# Side-chain swaps in a minibinder for prolactin-inducible protein homolog

The target is prolactin-inducible protein homolog from the squirrel family, Sciuridae: MRSLQLPFRAGPAALLLVLCLQLGFNKALENSRNVIDFDVDLPQRARANEEVTLKLKVQTELRECMVVKAHLQSNPQIEGSFNYKFTRCLCEDNPVTFFWDFQTNRTAKIAIVVDIINEKNICVEDISVTPNEANRYYTLRTLFIG

The starting binder has 72 residues: SPLQLVFEPGELGVRGADISEETWIRIFRLAVKNGISKMIIYPDEMNDEEFFFVIMLLEDYPGIRAAFKRDN

Predicted complex (target, then binder):
């Protein structure tokens, strides 16, 4: 049995390969950045028709600005200001915070939804992007009544 | 628009108007059968009730990740 040896000696080509792999790792790390990070403050439980505040803080890890529209959905439906939609410019290191005040007499599942939209006059000089991978992000909570 | 399913390796694109709850259940079962781990869902013709149903289904299928992407 003869052993196989690598005829390649470490040198300029090996350095270029290592450099190319490092550039690929840096690109993969940038691609792992979350488009939208949710920070939700909502009580787990409330009394029937007690006023509740849902606080949403939204952050992006992208080195970009985006026009975001935040809105809530629920089952069963919740009426009033729960249904207001807010539009803000979201940039790196500039998280935005949204508040909804509402009440309900039934336990509800709540979807907290952030859409990335094309709207003018929201970001400075209309400098914003719409990421290719997704334009709607969500998270779920349950508010228990009783 | 009529229901359109586009299969790629490990990925399923879903587009259409007024997709019923029964049809959504069948789509998810088909995705599992075909080893799909990612769904691209085009929400442009989805109402809020349909969207809510789909995200409830996603809770029952943790092996599937969804990306909601608008046509532009």
């Amino acid at each position: 049995m003869r052993s196989l040896q690598l005829p390649f000696r470490a040198g300029p080509a090996a350095l270029l390969l290592v450099l190319c792999l490092q550039l690929g790792f840096n690109k993969a790390l940038e691609n792992s950045r979350n488009v939208i990070d949710f920070d939700v403050d909502l009580p787990q439980r409330a009394r029937a028709n007690e006023e509740v505040t849902l606080k949403l803080k939204v952050q992006t890890e992208l080195r970009e600005c985006m026009v975001v529209k935040a809105h809530l959905q629920s089952n069963p439906q919740i009426e009033g200001s729960f249904n207001y939609k807010f539009t803000r410019c979201l940039c790196e290191d500039n998280p935005v915070t949204f508040f909804w005040d509402f009440q309900t007499n039934r336990t509800a599942k709540i979807a907290i939804v952030v859409d990335i939209i094309n709207e003018k006059n929201i970001c400075v000089e209309d400098i914003s992007v719409t990421p290719n991978e997704a334009n709607r992000y969500y998270t779920l909570r349950t508010l228990f009544i009783g | 628009s009529p229901l359109q399913l586009v299969f790629e390796p490990g990925e399923l694109g879903v587009r259409g108007a007024d997709i019923s709850e029964e049809t959504w259940i069948r789509i998810f079962r088909l995705a599992v059968k075909n080893g799909i781990s990612k769904m691209i869902i085009y929400p442009d013709e989805m109402n809020d009730e349909e969207f809510f149903f789909v995200i409830m289904l996603l809770e029952d299928y943790p092996g599937i990740r969804a990306a909601f992407k608008r046509d532009n």

The site is a patch of target strands carrying Gln73, Ala111, Val113, Arg136, Tyr138 and Leu140, bordered by a loop that includes Asn132 and Asn135. The binder's second helix lays Asp48, Phe51, Phe52, Ile55, Met56 and Glu59 across this patch, while its fourth strand runs beside target Asn135 and Arg136.

All structures and effects described here are a model's predictions, and none has been measured. Each mutant carries one swap in the binder and is compared with the parent, meaning the best design so far.

## The start of the second helix

Does F51L help or harm binding? It is predicted to harm it greatly. Phe51 rests against target Gln73, Arg136 and Tyr138, whereas leucine reaches only Arg136. Binder Asp48 gains a salt bridge to target Lys85 and binder Leu58 meets Tyr138, but these apparently cannot replace the broad, flat ring.

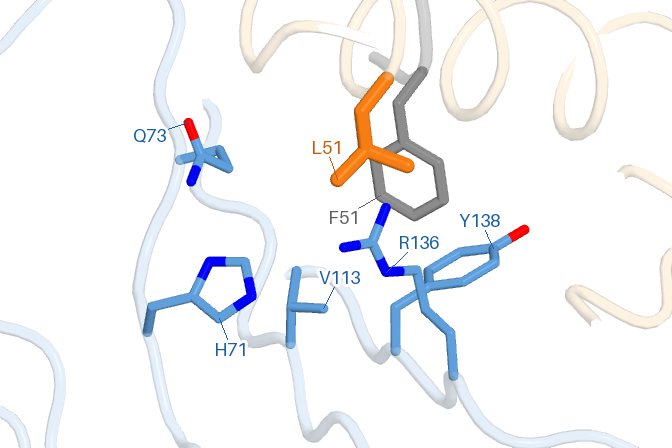
F51L beside target Gln73, Arg136 and Tyr138, with the old side chain gray, the new one orange and target residues blue. Throughout, dashed lines are the polar contacts of just the one model drawn; some don't hold up in repeat predictions, and the text doesn't count them.

Is the D48E mutant expected to keep, gain or lose binding? It is likely to keep it. Asp48 hydrogen-bonds to target Gln73. The longer glutamate still touches Gln73 but exchanges that bond for a salt bridge to target Lys85, and binder Lys69 picks up target Glu133. The trade seems even, and the parent keeps aspartate.

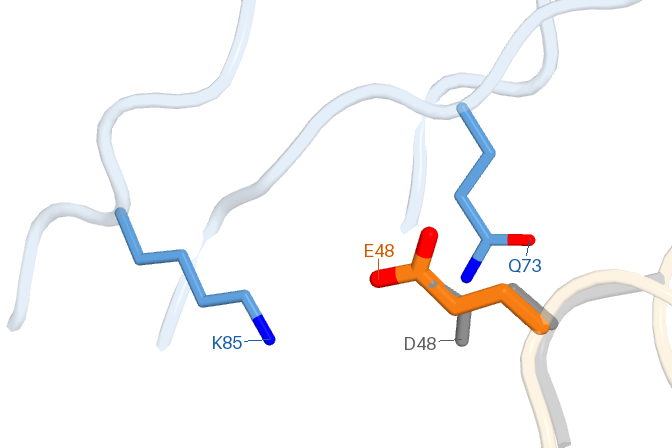
D48E with target Gln73 and Lys85.

Would I regret ordering F52Q? Probably, since predicted binding gets worse. Phe52 covers target Gln73, Ser74, Asn75, Lys109 and Ala111. Glutamine retains only Gln73, to which it hydrogen-bonds. A polar bond appears to be poor payment for so much lost surface, even with binder Arg70 now bonding to the backbone of target Ile116.

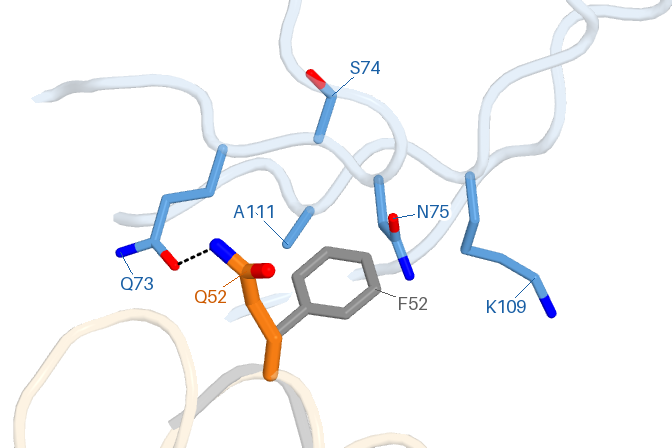
F52Q with target Gln73, Ser74, Asn75, Lys109 and Ala111.

## Outside the contact surface

Does N47S make the binder more or less sticky toward the target? Neither: it is modelled as about equally sticky. Position 47 lies in the loop before the second helix, where neither asparagine nor serine makes lasting contact with the target. The swap is not carried forward.

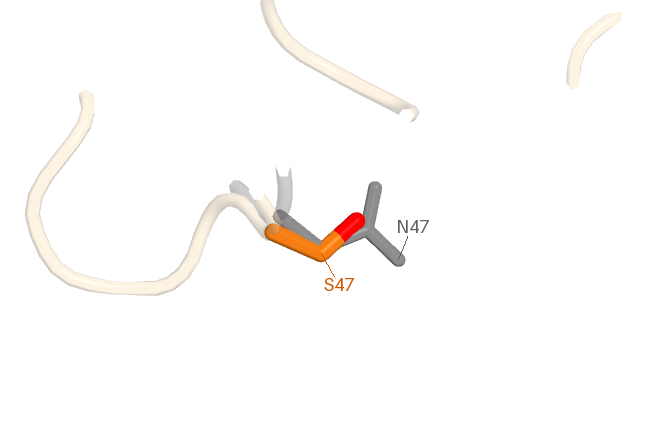
N47S, with no target residue near enough to draw.

What does R26E do to affinity? It raises the predicted affinity, and this mutant becomes the parent. Position 26, on the first helix, has no steady contact with the target before or after. Binder Lys69 gains target Glu133, but it also does so in the neutral D48E mutant, so the contacts do not explain the gain. The charge reversal might act at long range or through the binder's own fold.

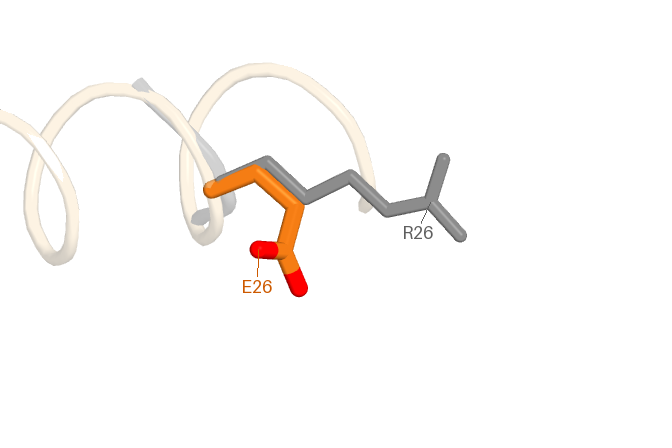
R26E, with no target residue within drawing distance.

## Along the second helix

What happens to binding in the D48Y mutant? It likely goes down. Tyrosine loses aspartate's hydrogen bond to target Gln73, though it lies against Gln73 and Gln77 and bonds to the backbone of target Ser74. The binder also shifts on the target. Since glutamate is tolerated here, the bulky ring may be what unsettles the fit.

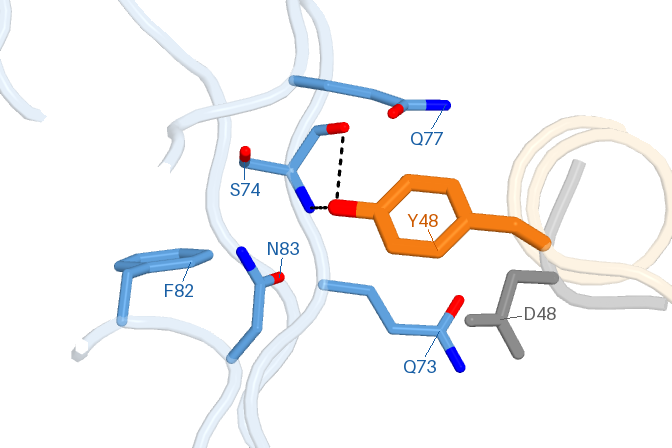
D48Y with target Gln73, Ser74 and Gln77, the old binder laid onto the new pose.

Does E59I help or harm? The model says it harms binding. Glu59 leans on target Leu140, which isoleucine only grazes. Binder Met56 loses target Lys109 and binder Lys69 loses Glu133, although Arg70 gains a salt bridge to target Asp115. A hydrophobic side chain might seem a natural partner for leucine, but this short, branched one seems to lack the reach.

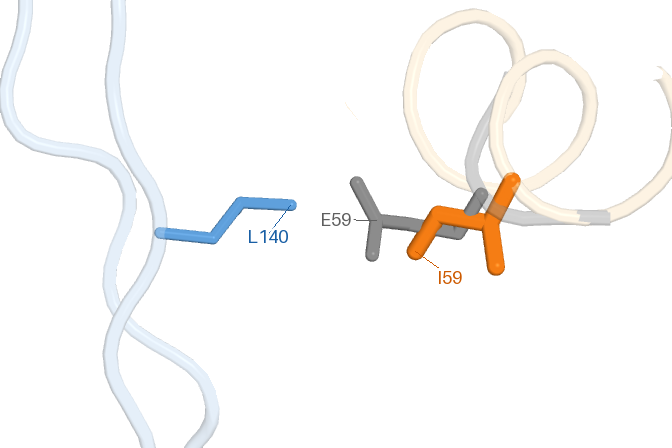
E59I with target Leu140.

Should I55W keep, gain or lose binding? It is expected to lose a great deal. Ile55, in the middle of the helix's contact face, sits on target Tyr138 and Leu140. Tryptophan keeps both and adds Ala111, but its neighbours suffer: Asp48 loses its bond to target Gln73, Phe51 loses Tyr138, and Met56 loses Lys109. The large ring probably props the helix away from its seat.

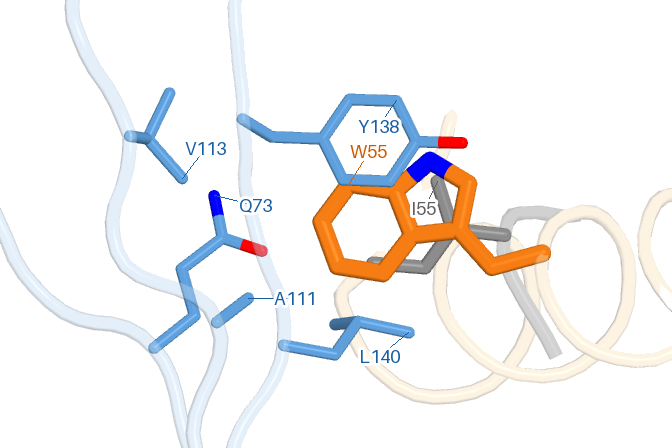
I55W with target Ala111, Tyr138 and Leu140.

Is L58M a swap I would regret? Probably, as computed binding weakens. Leu58 only brushes target Tyr138, and methionine does no more, while binder Glu59 loses its contact with target Leu140. The more flexible side chain may support this end of the helix less well, though the contacts offer little evidence.

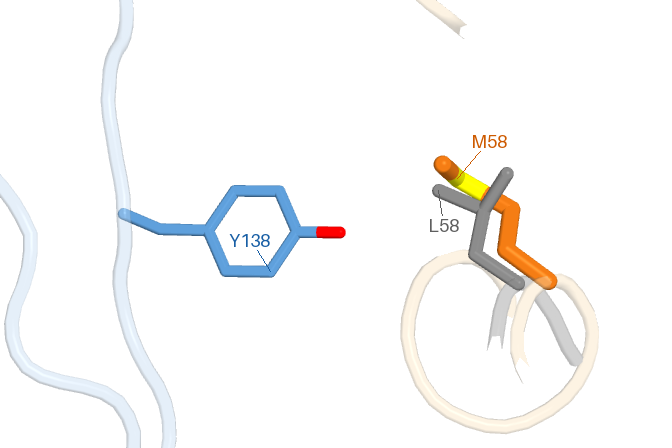
L58M with target Tyr138.

With F51Y, does the binder become more or less sticky? It is predicted to be far less sticky. Tyrosine keeps target Arg136 and meets Val113, but gives up phenylalanine's contacts with Gln73 and Tyr138. Binder Asp48 also loses its bond to Gln73. The only addition is a hydroxyl, which suggests a snug site with little room for a polar tip.

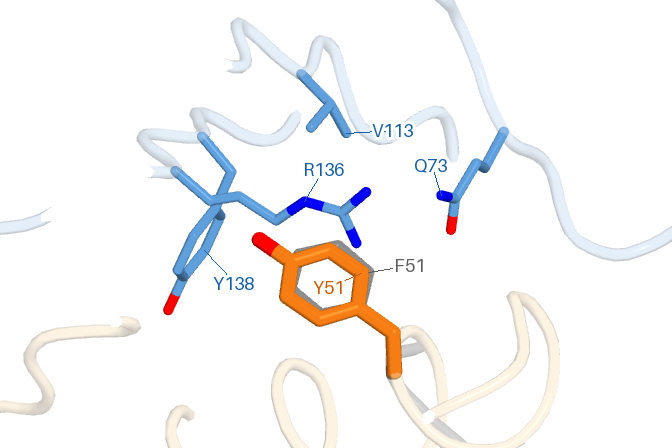
F51Y with target Gln73, Val113, Arg136 and Tyr138.

What does E59R do to affinity? It leaves the predicted affinity about unchanged, so Glu59 stays. Arginine makes only glancing contact with target Leu140, while binder Phe52 gains target Ile110 and binder Arg70 meets Asp115. Negative charge thus seems unnecessary here. Because arginine and isoleucine both loosen the Leu140 contact, that loss alone cannot explain E59I; a long, unbranched chain may simply suit the helix better.

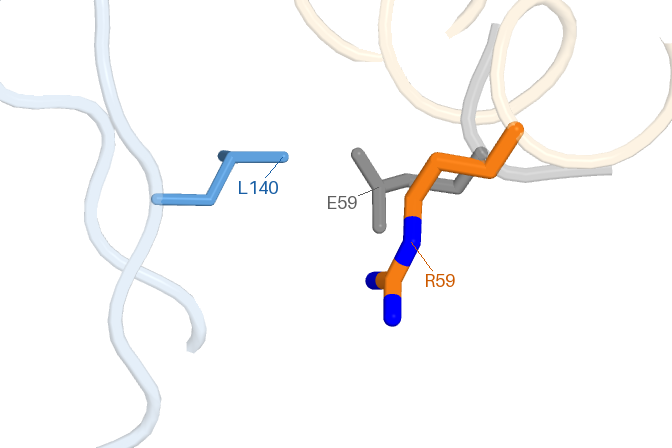
E59R with target Leu140.

What happens to binding with I55F? It likely falls steeply. Like tryptophan, phenylalanine adds target Ala111 to isoleucine's contacts with Tyr138 and Leu140. Again the neighbours pay, as binder Phe51 parts from target Gln73 and Tyr138, and Met56 from Leu140. Both mutants point to a space that fits isoleucine and is crowded by a ring.

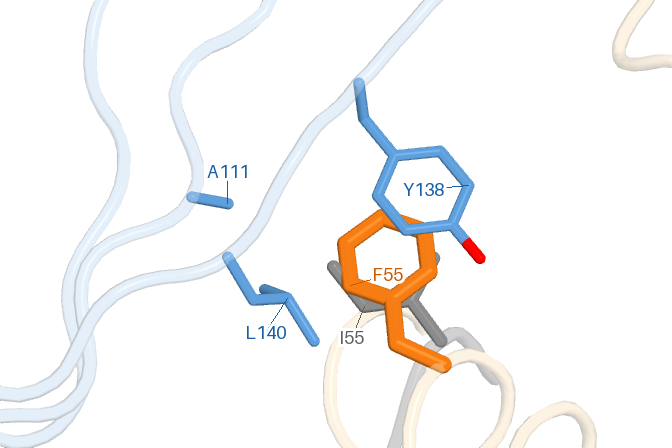
I55F with target Ala111, Tyr138 and Leu140.

## Around target Asn135 and Arg136

Does R70S help or harm binding? Neither, really, in the model. Arg70, in the loop after the fourth strand, touches target Asn135 and hydrogen-bonds to it through its own backbone. Serine preserves both interactions, so the long charged side chain looks dispensable. The parent is unchanged.

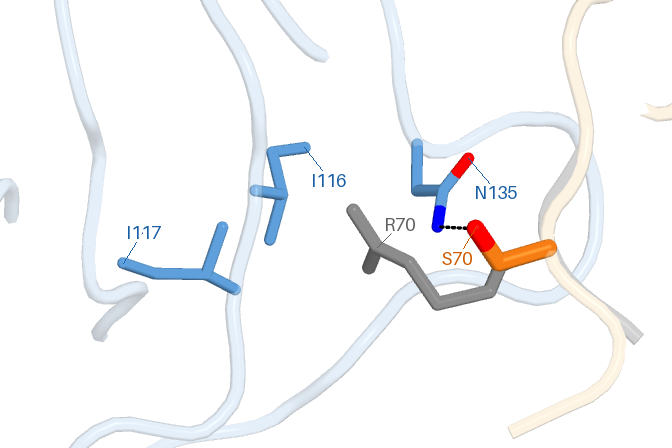
R70S with target Ile116, Ile117 and Asn135.

Is P43I expected to keep, gain or lose binding? It is likely to gain a great deal, and this mutant becomes the parent, with R26E retained. Pro43 sits in a binder loop and has no steady hold on the target, whereas isoleucine lies against target Arg136. It plausibly covers the hydrocarbon stem of that arginine, which binder Phe51 and Phe68 also touch. Removing proline may additionally let the loop settle differently, and this swap cannot separate the two effects.

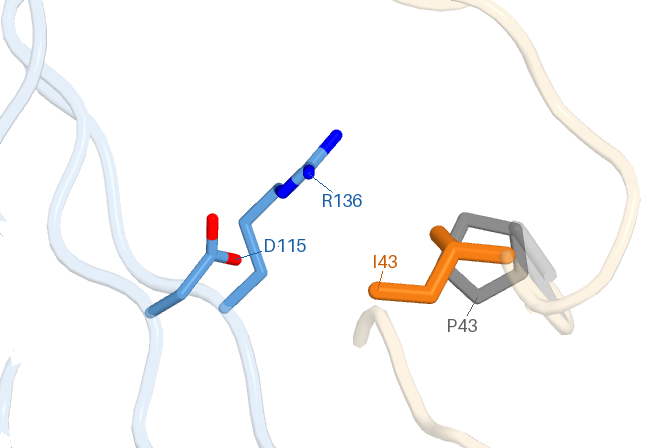
P43I with target Asp115 and Arg136.

Would I regret ordering R70N? Not really, since predicted binding is about the same. In this parent, Arg70 also hydrogen-bonds to the backbone of target Ile116. Asparagine drops that bond but keeps the backbone bond and contact with target Asn135, which suggests the link to Ile116 is worth little. Arg70 stays.

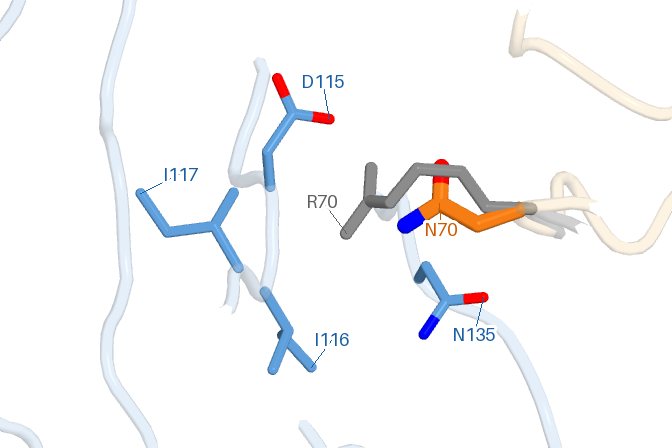
R70N with target Asp115, Ile116, Ile117 and Asn135.

Does F68E make the binder more or less sticky? It is computed to be far less sticky. Phe68, on the fourth strand, pairs its backbone with those of target Asn135 and Arg136 and sets its ring against Arg136 and Tyr138. With glutamate, the model cannot place the binder reliably, so no new contacts can be read. An acid near an arginine looks attractive, but the ring's nonpolar surface is probably what this spot needs.

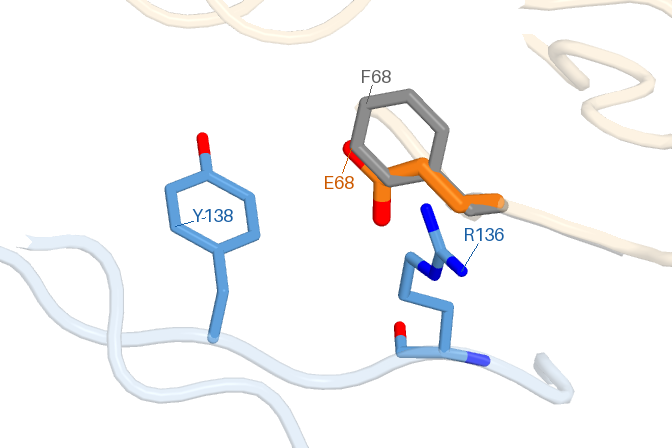
F68E with target Arg136 and Tyr138.

What does F51N do to affinity? It sharply lowers the predicted affinity. Phe51 in this parent nestles among target Val113, Arg136 and Tyr138, while the asparagine mutant has no dependable position on the target. A small polar amide presumably cannot fill that space. Leucine, tyrosine and asparagine together suggest that both the shape and the nonpolar character of phenylalanine matter.

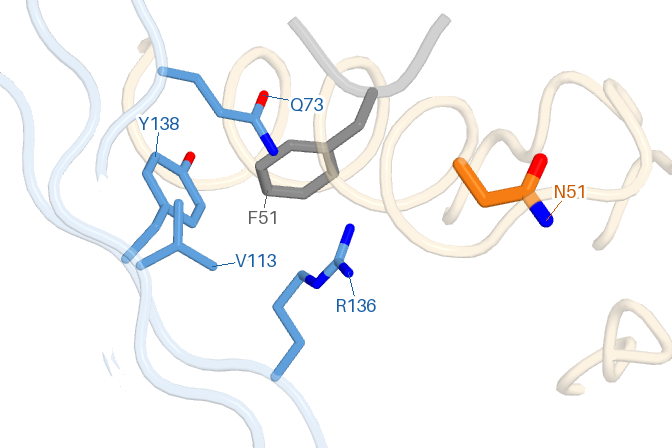
F51N with target Val113, Arg136 and Tyr138, the mutant laid onto the parent's pose.

What happens to binding in the R70L mutant? It likely stays put, and the parent keeps arginine. Leucine loses the bond to target Ile116 but holds the same backbone bond and contact with Asn135. Small, polar and hydrophobic side chains all serve here, so position 70 appears to work mainly through its backbone.

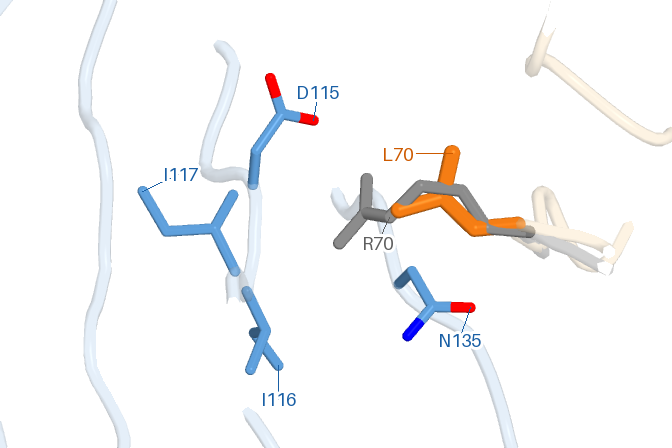
R70L with target Asp115, Ile116, Ile117 and Asn135.

## Beside target Ser74 and Asn75

Does F52H help or harm binding? Neither is predicted, and Phe52 stays. Histidine gives up target Gln73 and Ala111 but still covers Ser74, Asn75 and Lys109. Glutamine, which fares worse against its own parent, loses that stretch and keeps Gln73. A flat ring over this stretch therefore seems to matter more than hydrophobicity.

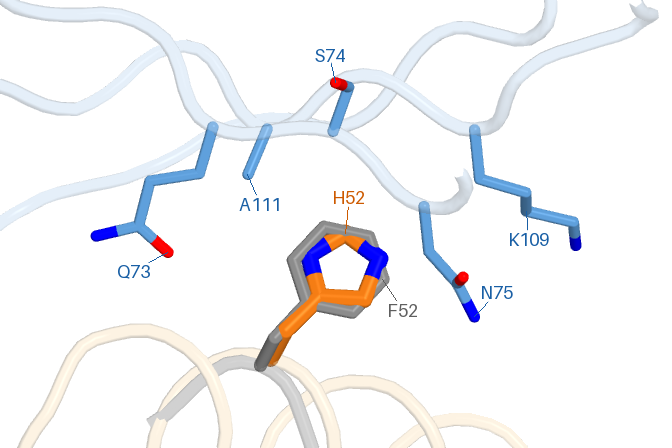
F52H with target Gln73, Ser74, Asn75, Lys109 and Ala111.

## The whole interface

The best design carries R26E and P43I and is predicted to bind far better than the start, with a confidently modelled interface: SPLQLVFEPGELGVRGADISEETWIEIFRLAVKNGISKMIIYIDEMNDEEFFFVIMLLEDYPGIRAAFKRDN

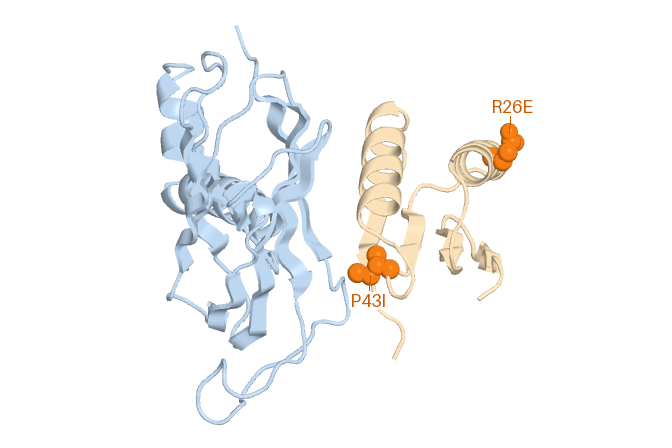
The final complex, with the target pale blue, the binder pale orange and the side chains from R26E and P43I as orange spheres.

The predictions favor a close nonpolar fit around target Arg136, Tyr138 and Leu140. On the binder, that means phenylalanine at 51 and 68 and isoleucine at 43 and 55, with the fourth strand paired to the target's backbone. Position 52 does best with a flat ring, either phenylalanine or histidine. Glutamate is favored over arginine at 26, for reasons the contacts leave open.

The rim allows more choice: either acid at 48, glutamate or arginine at 59, and varied side chains at 70. The predictions argue against tyrosine at 48, glutamine at 52, methionine at 58 and isoleucine at 59. They argue most strongly against shrinking Phe51 or making it polar, putting an acid at 68, and crowding position 55 with a ring that gains a contact at its neighbours' expense.